# Edits to a minibinder against a bacterial DUF4783 domain-containing protein

Target, a bacterial DUF4783 domain-containing protein: MSTLLITFFSILLSFTTASAQQTPEQDVFVPIAKYIQSGDSEKLSAWFAPNLEMDILGTINVCSKTQAKQIIKEFFTNNSPKSFVIEHRSGKAPLKYAIGSLSAGGSKFRVTLFVKTQEDGNFIQQIRIEME

Starting binder: NEELEEAKKFLEEIREELKTSEPSVKYYLPVRRDPEYGTAIIVVSRKGGKPLDAQLSEEFGKQFESRKITHEELKEFAEKLEKYVEELEKKLQ

A model of the two together, with the target as the first chain:
């Protein structure tokens, strides 16, 4: 009775310890890239800082999250995403970036994302979208 | 010094880009500064090229804003980066 219980408990502890150790840095850009590729402005905006810089095709705005959501929604409406691929990612906490290639609306765009790590999560501080 | 080695690598990569690219090439200079942590990320990219980047001090990075730059302006950036590398080397002596 006691021997079986101890063995079972040890196996469970090993399982949970192994699971708790891995949080790859790329995980922050995986969901962001998913929402860019799908043109999901609502879910993408959940990653926005309360205020962020947007540079959309040379028009620079420092925006609230709500304003930035509307700007990116308009961009996705006018340029429906087909694919988005992260080509390069770097940086270390607190400040990370990624550069990707977005195919949307028959055009190709270079997207630059700056993300800051804070106590309550990772948030997009800047989005830059440029014609390739 | 990690910053020094990163700055030197960035400078070498930019010099190689300047040697191999045509004078008409335009670059994008995305910059994000973080005064709270004293750092900045500086990125140099062009259409069809591999991006170059470094994470350097905010003091160096505060000279720059995100913008499109010419080939000549990239040369000027490289000159400023070279001076910064020299300053870092002197501090380690």
């Amino acid at each position: 009775m006691s021997t079986l219980l101890i063995t079972f408990f040890s196996i469970l502890l090993s399982f949970t310890t192994a699971s708790a150790q891995q949080t790859p840095e790329q995980d922050v850009f995986v969901p962001i890239a998913k929402y860019i590729q799908s043109g999901d402005s609502e879910k993408l905006s959940a990653w926005f800082a309360p205020n962020l810089e947007m540079d959309i095709l040379g028009t620079i705005n420092v925006c609230s999250k709500t304003q930035a959501k509307q700007i990116i929604k308009e961009f996705f409406t006018n340029n429906s995403p087909k694919s988005f691929v992260i080509e390069h990612r770097s940086g270390k906490a607190p400040l990370k970036y990624a550069i990707g290639s977005l195919s949307a609306g028959g055009s190709k765009f270079r997207v630059t994302l700056f993300v800051k790590t804070q106590e309550d999560g990772n948030f997009i501080q800047q989005i830059r979208i440029e014609m390739e | 010094n990690e910053e020094l080695e990163e700055a030197k690598k960035f400078l070498e990569e930019i010099r190689e880009e300047l040697k191999t690219s045509e004078p008409s090439v335009k670059y994008y200079l995305p910059v994000r500064r973080d005064p709270e942590y004293g750092t900045a990320i500086i990125v140099v990219s062009r259409k069809g090229g591999k991006p170059l980047d470094a994470q350097l001090s905010e003091e160096f990075g505060k000279q720059f804003e995100s913008r499109k730059i010419t080939h000549e302006e990239l040369k000027e950036f490289a000159e400023k980066l070279e001076k910064y590398v020299e300053e870092l080397e002197k501090k380690l002596q």

All structures and binding effects described here were computed, and none was measured.

## Round 1: P51N

Following P51N, the target was predicted to be bound far more weakly than by the starting design. Binder loop residue P51 had rested against target H88 and I99, and the variant could not be placed reliably. Asparagine probably gave up both a nonpolar contact and the rigidity of proline.

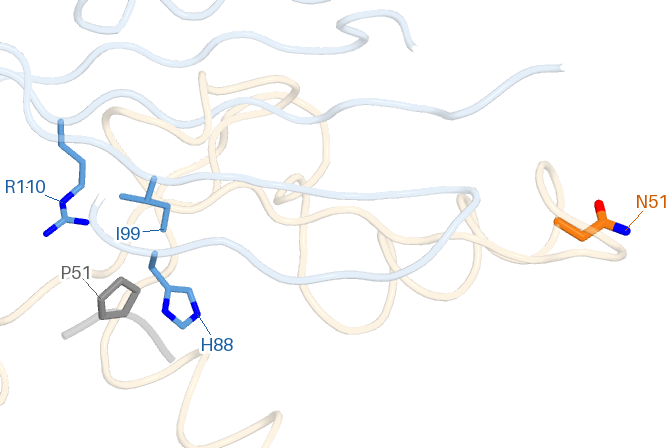
P51N overlaid on the earlier pose near target H88, I99 and R110, with the old side chain gray, the new one orange and target residues blue. Throughout, dashed lines are the polar contacts of just the one model drawn; the description keeps to bonds found in a majority of the models.

## Round 2: S45G

On prediction, S45G made binding much weaker. Binder S45, in strand 3, had only grazed target R110, yet the variant had no dependable binding pose. So light a contact hardly explained this, although glycine may have loosened the strand.

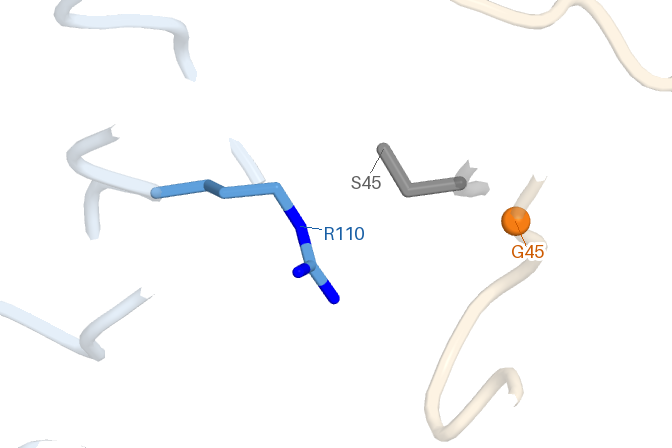
S45G overlaid on the earlier pose beside target R110.

## Round 3: I41W

I41W sharply lowered the modelled affinity. Binder I41, in strand 3, had nestled against target L95, K96, Y97 and F114. With tryptophan the pose became uncertain, suggesting that its ring system was too bulky for this largely hydrophobic patch.

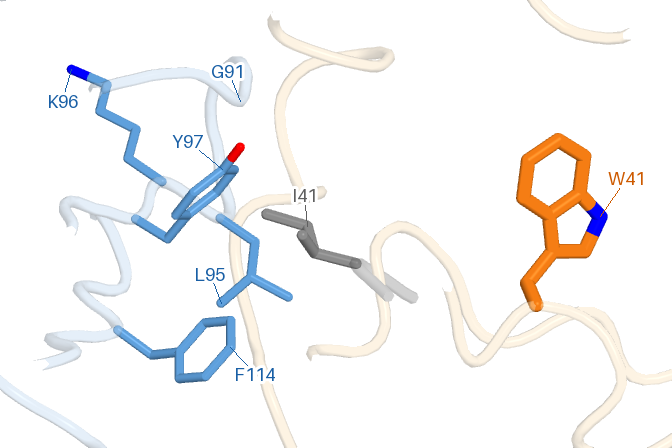
I41W overlaid on the earlier pose among target L95, K96, Y97 and F114.

## Round 4: I41L

Against the target, the I41L form was predicted to perform far better than the starting design, and it became the running best. Leucine kept isoleucine's contacts and also reached target G91. Branching farther from the backbone probably improved the fit without adding bulk. Elsewhere, binder Y28 traded target E130 for R128 and a hydrogen bond to Q126.

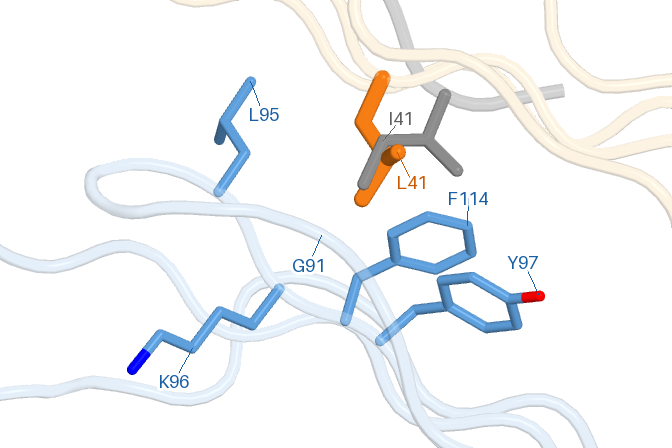
I41L among target G91, L95, K96, Y97 and F114.

## Round 5: Y37D + L41Y

The Y37D + L41Y variant was computed to bind far more loosely than the running best. Binder loop residue Y37 had touched target P94, and L41 had filled the patch around target L95, Y97 and F114. No convincing pose remained. An aromatic ring may again have crowded position 41, but the paired edits left the cause open.

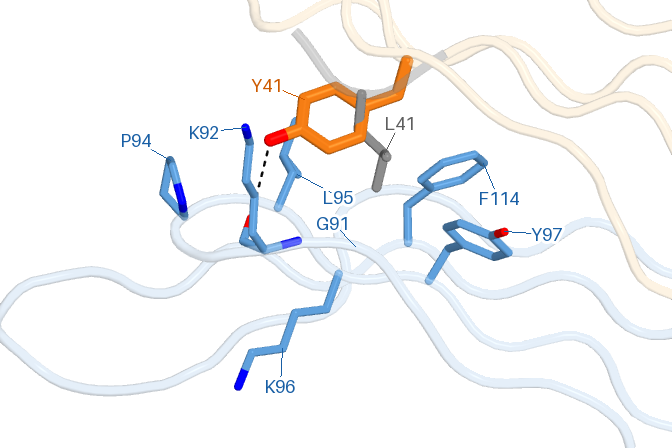
L41Y with target G91, L95, K96, Y97 and F114.

## Round 6: Y37D

For Y37D alone, the prediction was much worse binding. Aspartate exchanged tyrosine's contact with target P94 for a salt bridge to K116, while binder D34 and T39 also left P94. In this background, the charge pair apparently did not repay the lost packing. A pose persisted, however, implicating L41Y in its disappearance in round 5.

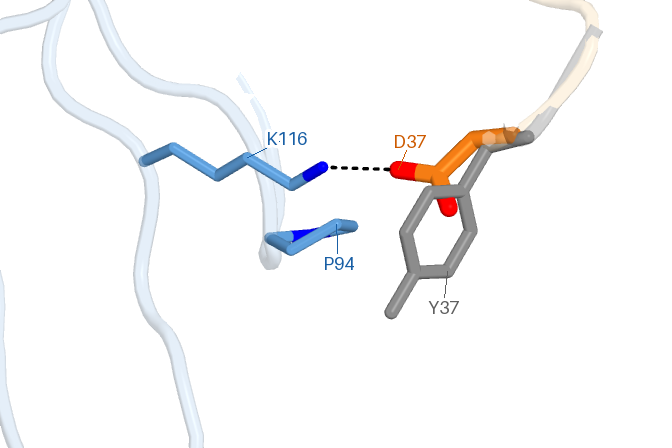
Y37D near target P94 and K116, with the old binder overlaid on the new pose.

## Round 7: E2W + Y28S

Following E2W + Y28S, the target was expected to be bound about as well as by the running best, which was retained. In binder helix 1, W2 lost glutamate's salt bridge to target K92 and found no lasting partner. In strand 1, S28 replaced tyrosine's contacts with target Q126 and R128 by a hydrogen bond to E130. The backbone of binder V31 gained a hydrogen bond to target Q126, so gains may have offset losses.

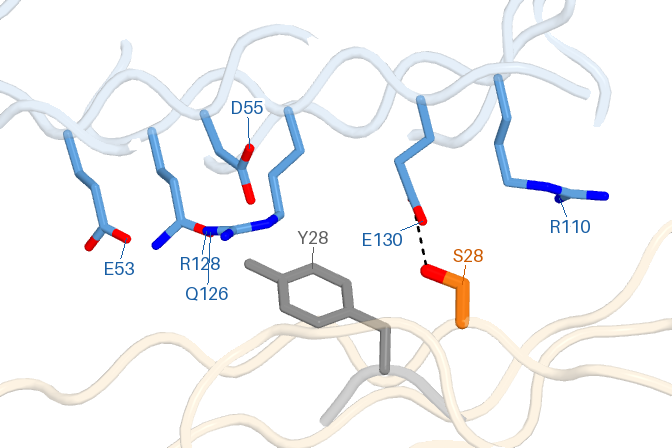
Y28S near target R110, Q126, R128 and E130.

## Round 8: P30L

On prediction, P30L made little difference to binding and was not kept. Binder loop residue P30 had lain against target F114, whereas leucine only brushed T112, F114 and R128. New contacts from binder E36 and Y37 to target K116 may have compensated.

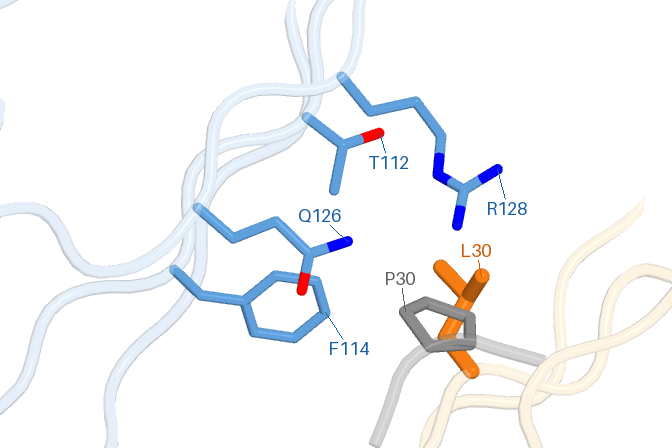
P30L near target T112, F114 and R128.

## Round 9: E6R

E6R greatly reduced the computed affinity. Binder E6, in helix 1, had formed a salt bridge with target K92, while arginine made no stable contact. Placing a positive charge near that lysine plausibly turned attraction into repulsion.

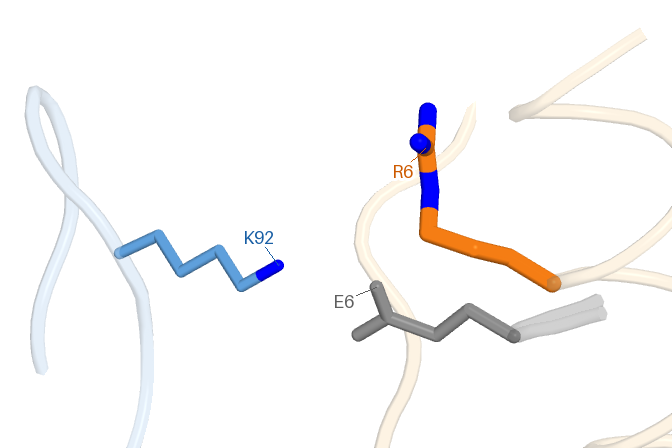
E6R beside target K92.

## Round 10: E6W + R32Q

The E6W + R32Q form was predicted to perform far better than the running best and replaced it. Binder W6 lay against target K92, trading the salt bridge for packing, which an indole ring can offer along a lysine side chain. In binder strand 2, R32 had paired with target E53 and touched F114. Q32 gave up that charge pair, contacted target L95, F114 and Q125, and hydrogen-bonded to Q126. Neutral glutamine may have suited this mixed surface better, but neither edit was tested alone.

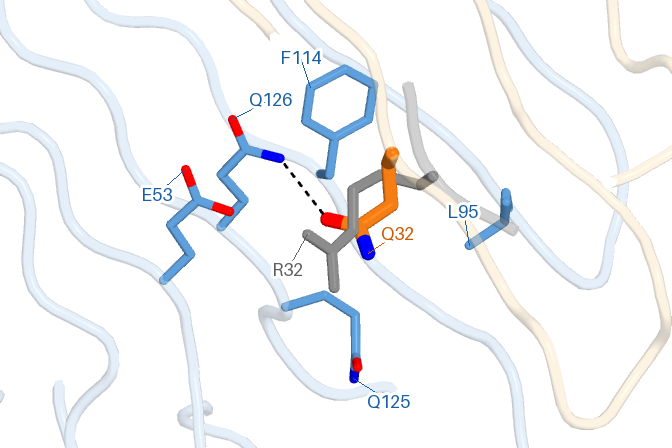
R32Q among target E53, L95, F114, Q125 and Q126.

## Round 11: Q32T + D34Y

The Q32T + D34Y variant was modelled as a much looser binder than the running best. Both edits lay in binder strand 2. T32 kept only target F114, probably being too short to reach L95, Q125 and Q126. Y34 still touched target L95 and K116 but lacked aspartate's salt bridge to the lysine. Either loss could have mattered, as could the departure of binder W6 from target K92.

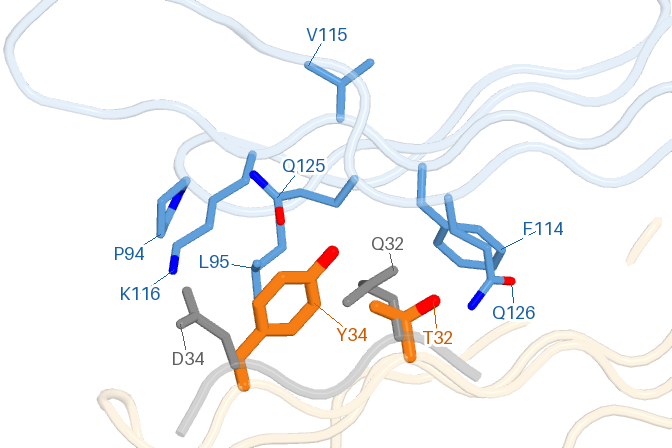
Q32T + D34Y near target L95, F114, K116, Q125 and Q126.

## Round 12: P30L

For P30L in the E6W + R32Q background, the prediction was far worse binding. Binder P30 had packed against target T112 and F114, whereas leucine met T112 and R128. The pose shifted, and binder V31 lost its backbone hydrogen bond to target Q126. An edit tolerated in round 8 was now costly, perhaps because the updated interface depended more on proline's compact shape.

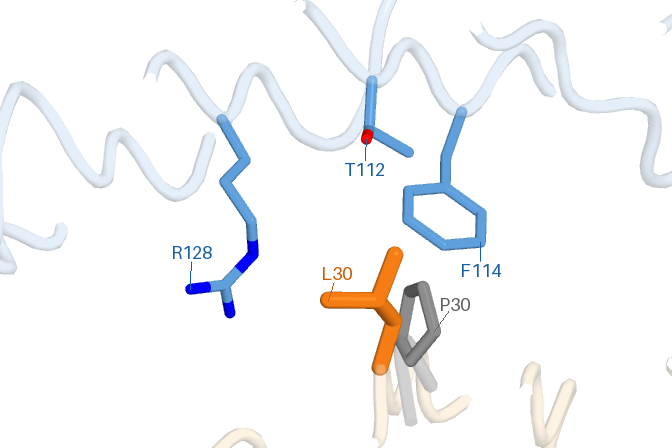
P30L with target T112, F114 and R128.

## Round 13: Y37D

Following Y37D, the target was predicted to be bound better than by the running best, and the edit was carried forward. Binder Y37 had touched target P94 and K116, but aspartate had no persistent partner. Binder P35 gained contact with target K116, and binder S66 a hydrogen bond to target R128. The contacts did not clearly explain the reversal from round 6, which suggested dependence on the edits adopted since.

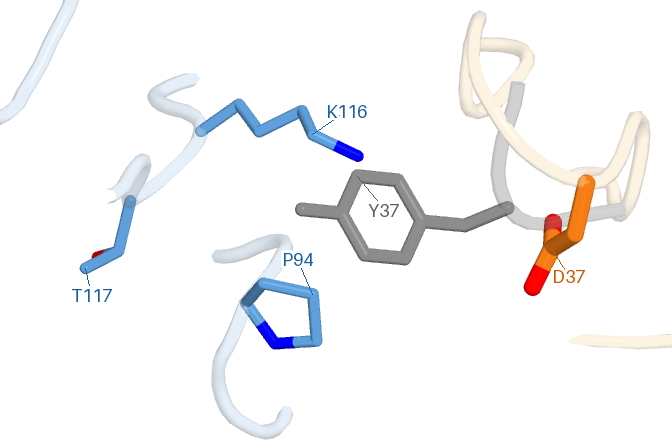
Y37D near target P94, K116 and T117.

## Round 14: T39V

On prediction, T39V left binding about the same, and the running best stood. In binder strand 3, threonine had made no lasting contact, whereas the similarly shaped but nonpolar valine met target P94 and L95. Binder D37 gained a salt bridge to target K116, but the P35 and S66 contacts acquired in round 13 disappeared, possibly cancelling the benefit.

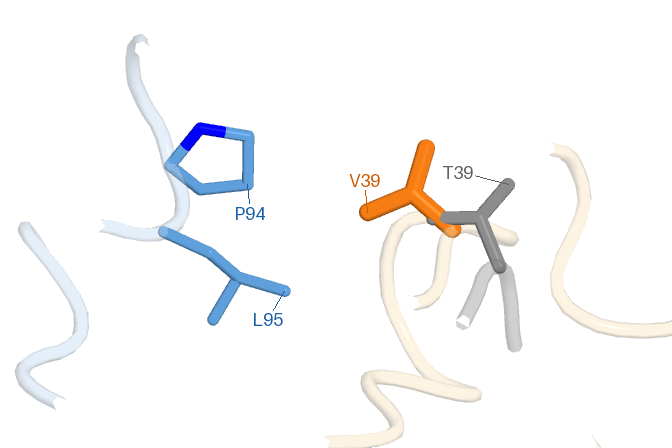
T39V beside target P94 and L95.

## Round 15: Y28M

Y28M lowered the predicted affinity. Binder Y28 had spanned target R110 and E130, while methionine touched only E130. A flat ring probably covered these long, charged side chains better than a flexible chain did. Serine had been tolerated here in round 7, though in an earlier background and with a second edit.

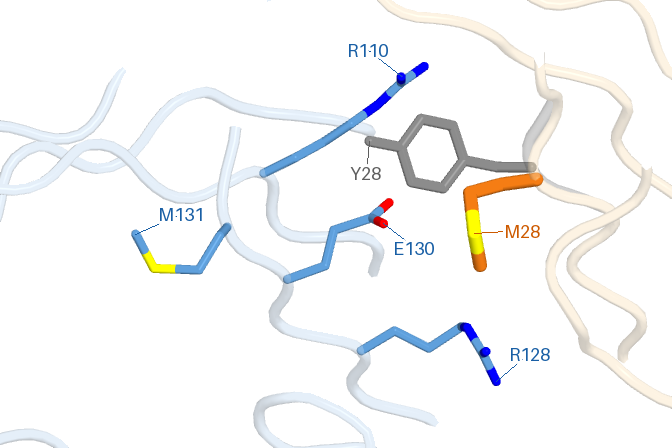
Y28M near target R110, R128 and E130.

## Round 16: D53L + S66H

The D53L + S66H form was expected to perform far worse than the running best. Binder D53, in strand 4, had hydrogen-bonded to target S90 and Y97, and binder loop residue S66 to target R128. The variant yielded no trustworthy pose. Leucine cannot make those side-chain bonds, and histidine may have been too large, but their effects could not be separated.

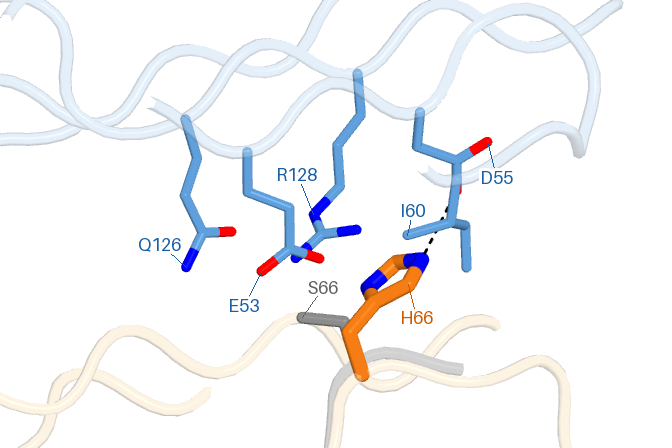
S66H near target E53, D55, Q126 and R128.

## Round 17: V31I + S45L

The V31I + S45L variant was computed to bind much more loosely than the running best. In binder strand 2, I31 preserved valine's backbone hydrogen bond to target Q126. Binder L45 lost serine's hydrogen bond to target R110 and leaned on I99 instead, while binder Y28 left target R110 and E130. The contacts cast more suspicion on position 45.

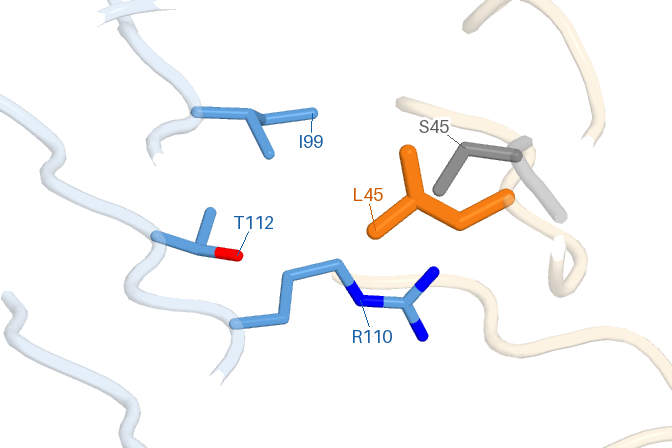
S45L, from the paired edit, near target I99, R110 and T112.

## Round 18: S45L

For S45L alone, the prediction was far weaker binding, so V31I was not needed for a large loss. Leucine touched target I99 and R110 but could not hydrogen-bond to the arginine. Binder Y28 again left target R110, and binder P30 left target T112. Taken with S45G, this suggested that the position needed a small polar side chain.

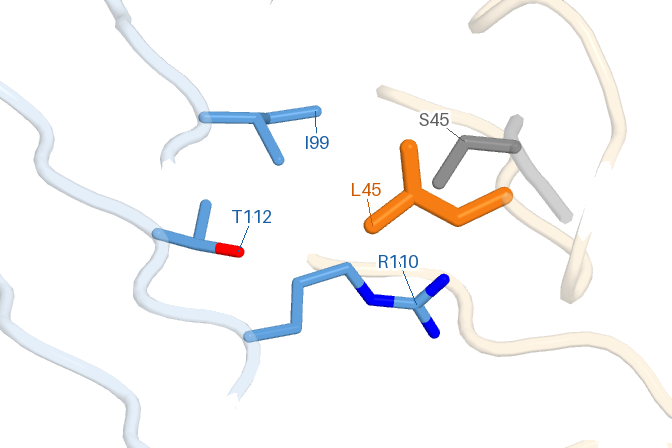
S45L near target I99, R110 and T112.

## Round 19: T39V + L52Y

Following T39V + L52Y, the target was predicted to be bound better than by the running best, and both edits were kept. Binder V39 met target P94 and L95, as in round 14. At binder position 52, in strand 4, neither leucine nor tyrosine held a steady target contact. Since T39V alone had been neutral, the gain appeared to need L52Y, by itself or together with valine. The contacts did not show why.

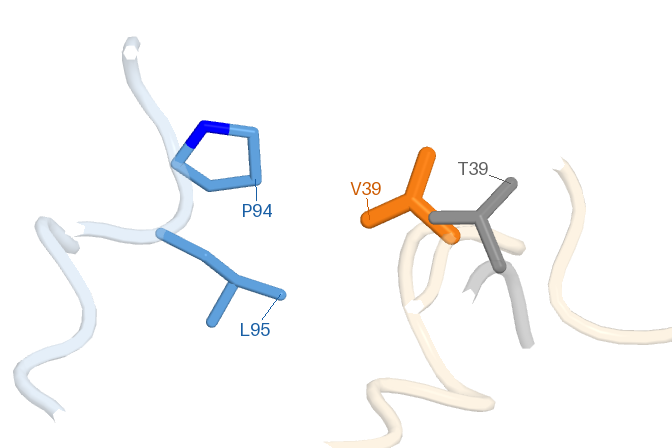
T39V, from the paired edit, beside target P94 and L95.

## The best design overall

The round 19 design carried E6W + R32Q + Y37D + T39V + I41L + L52Y. It was predicted to bind far better than the starting design, with a confidently modelled interface.

Final binder: NEELEWAKKFLEEIREELKTSEPSVKYYLPVQRDPEDGVALIVVSRKGGKPYDAQLSEEFGKQFESRKITHEELKEFAEKLEKYVEELEKKLQ

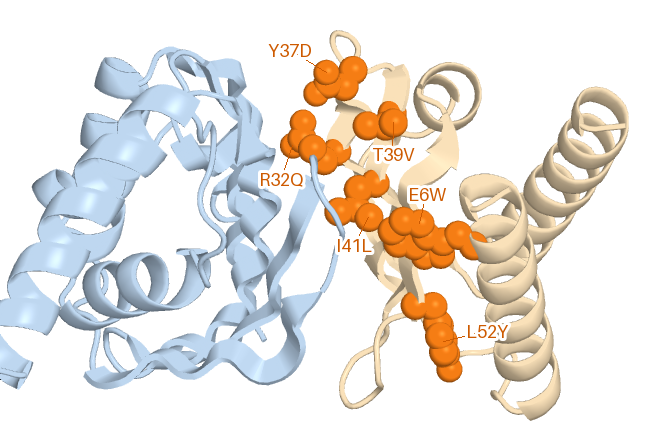
The whole final complex, with the target pale blue, the binder pale orange and side chains that differ from the start shown as orange spheres.

## What the target wants from a binder

The predictions favored close, moderately sized nonpolar packing on target L95, Y97 and F114. Leucine at binder position 41 gave the clearest single-edit gain, with V39 and V43 alongside it in the final design. Prolines were favored at binder position 30, against target T112 and F114, and at 51, against target H88 and I99.

Around this center, the models favored S45 by target R110 and Y28 across target R110 and E130. Support for binder Q32 by target Q126, D34 by K116, D53 by Y97, S66 by Q126 and R128, and W6 against K92 came from paired edits and was less certain. Aspartate at binder position 37 helped only in the later background, and tyrosine at 52 was tried only with V39.

The predictions argued against aromatic bulk at binder position 41, a positive charge at 6, glycine or leucine at 45, asparagine at 51 and, in the later background, methionine at 28 or leucine at 30. They also favored judging each edit in its current setting, since a new salt bridge or nonpolar contact did not by itself ensure stronger predicted binding.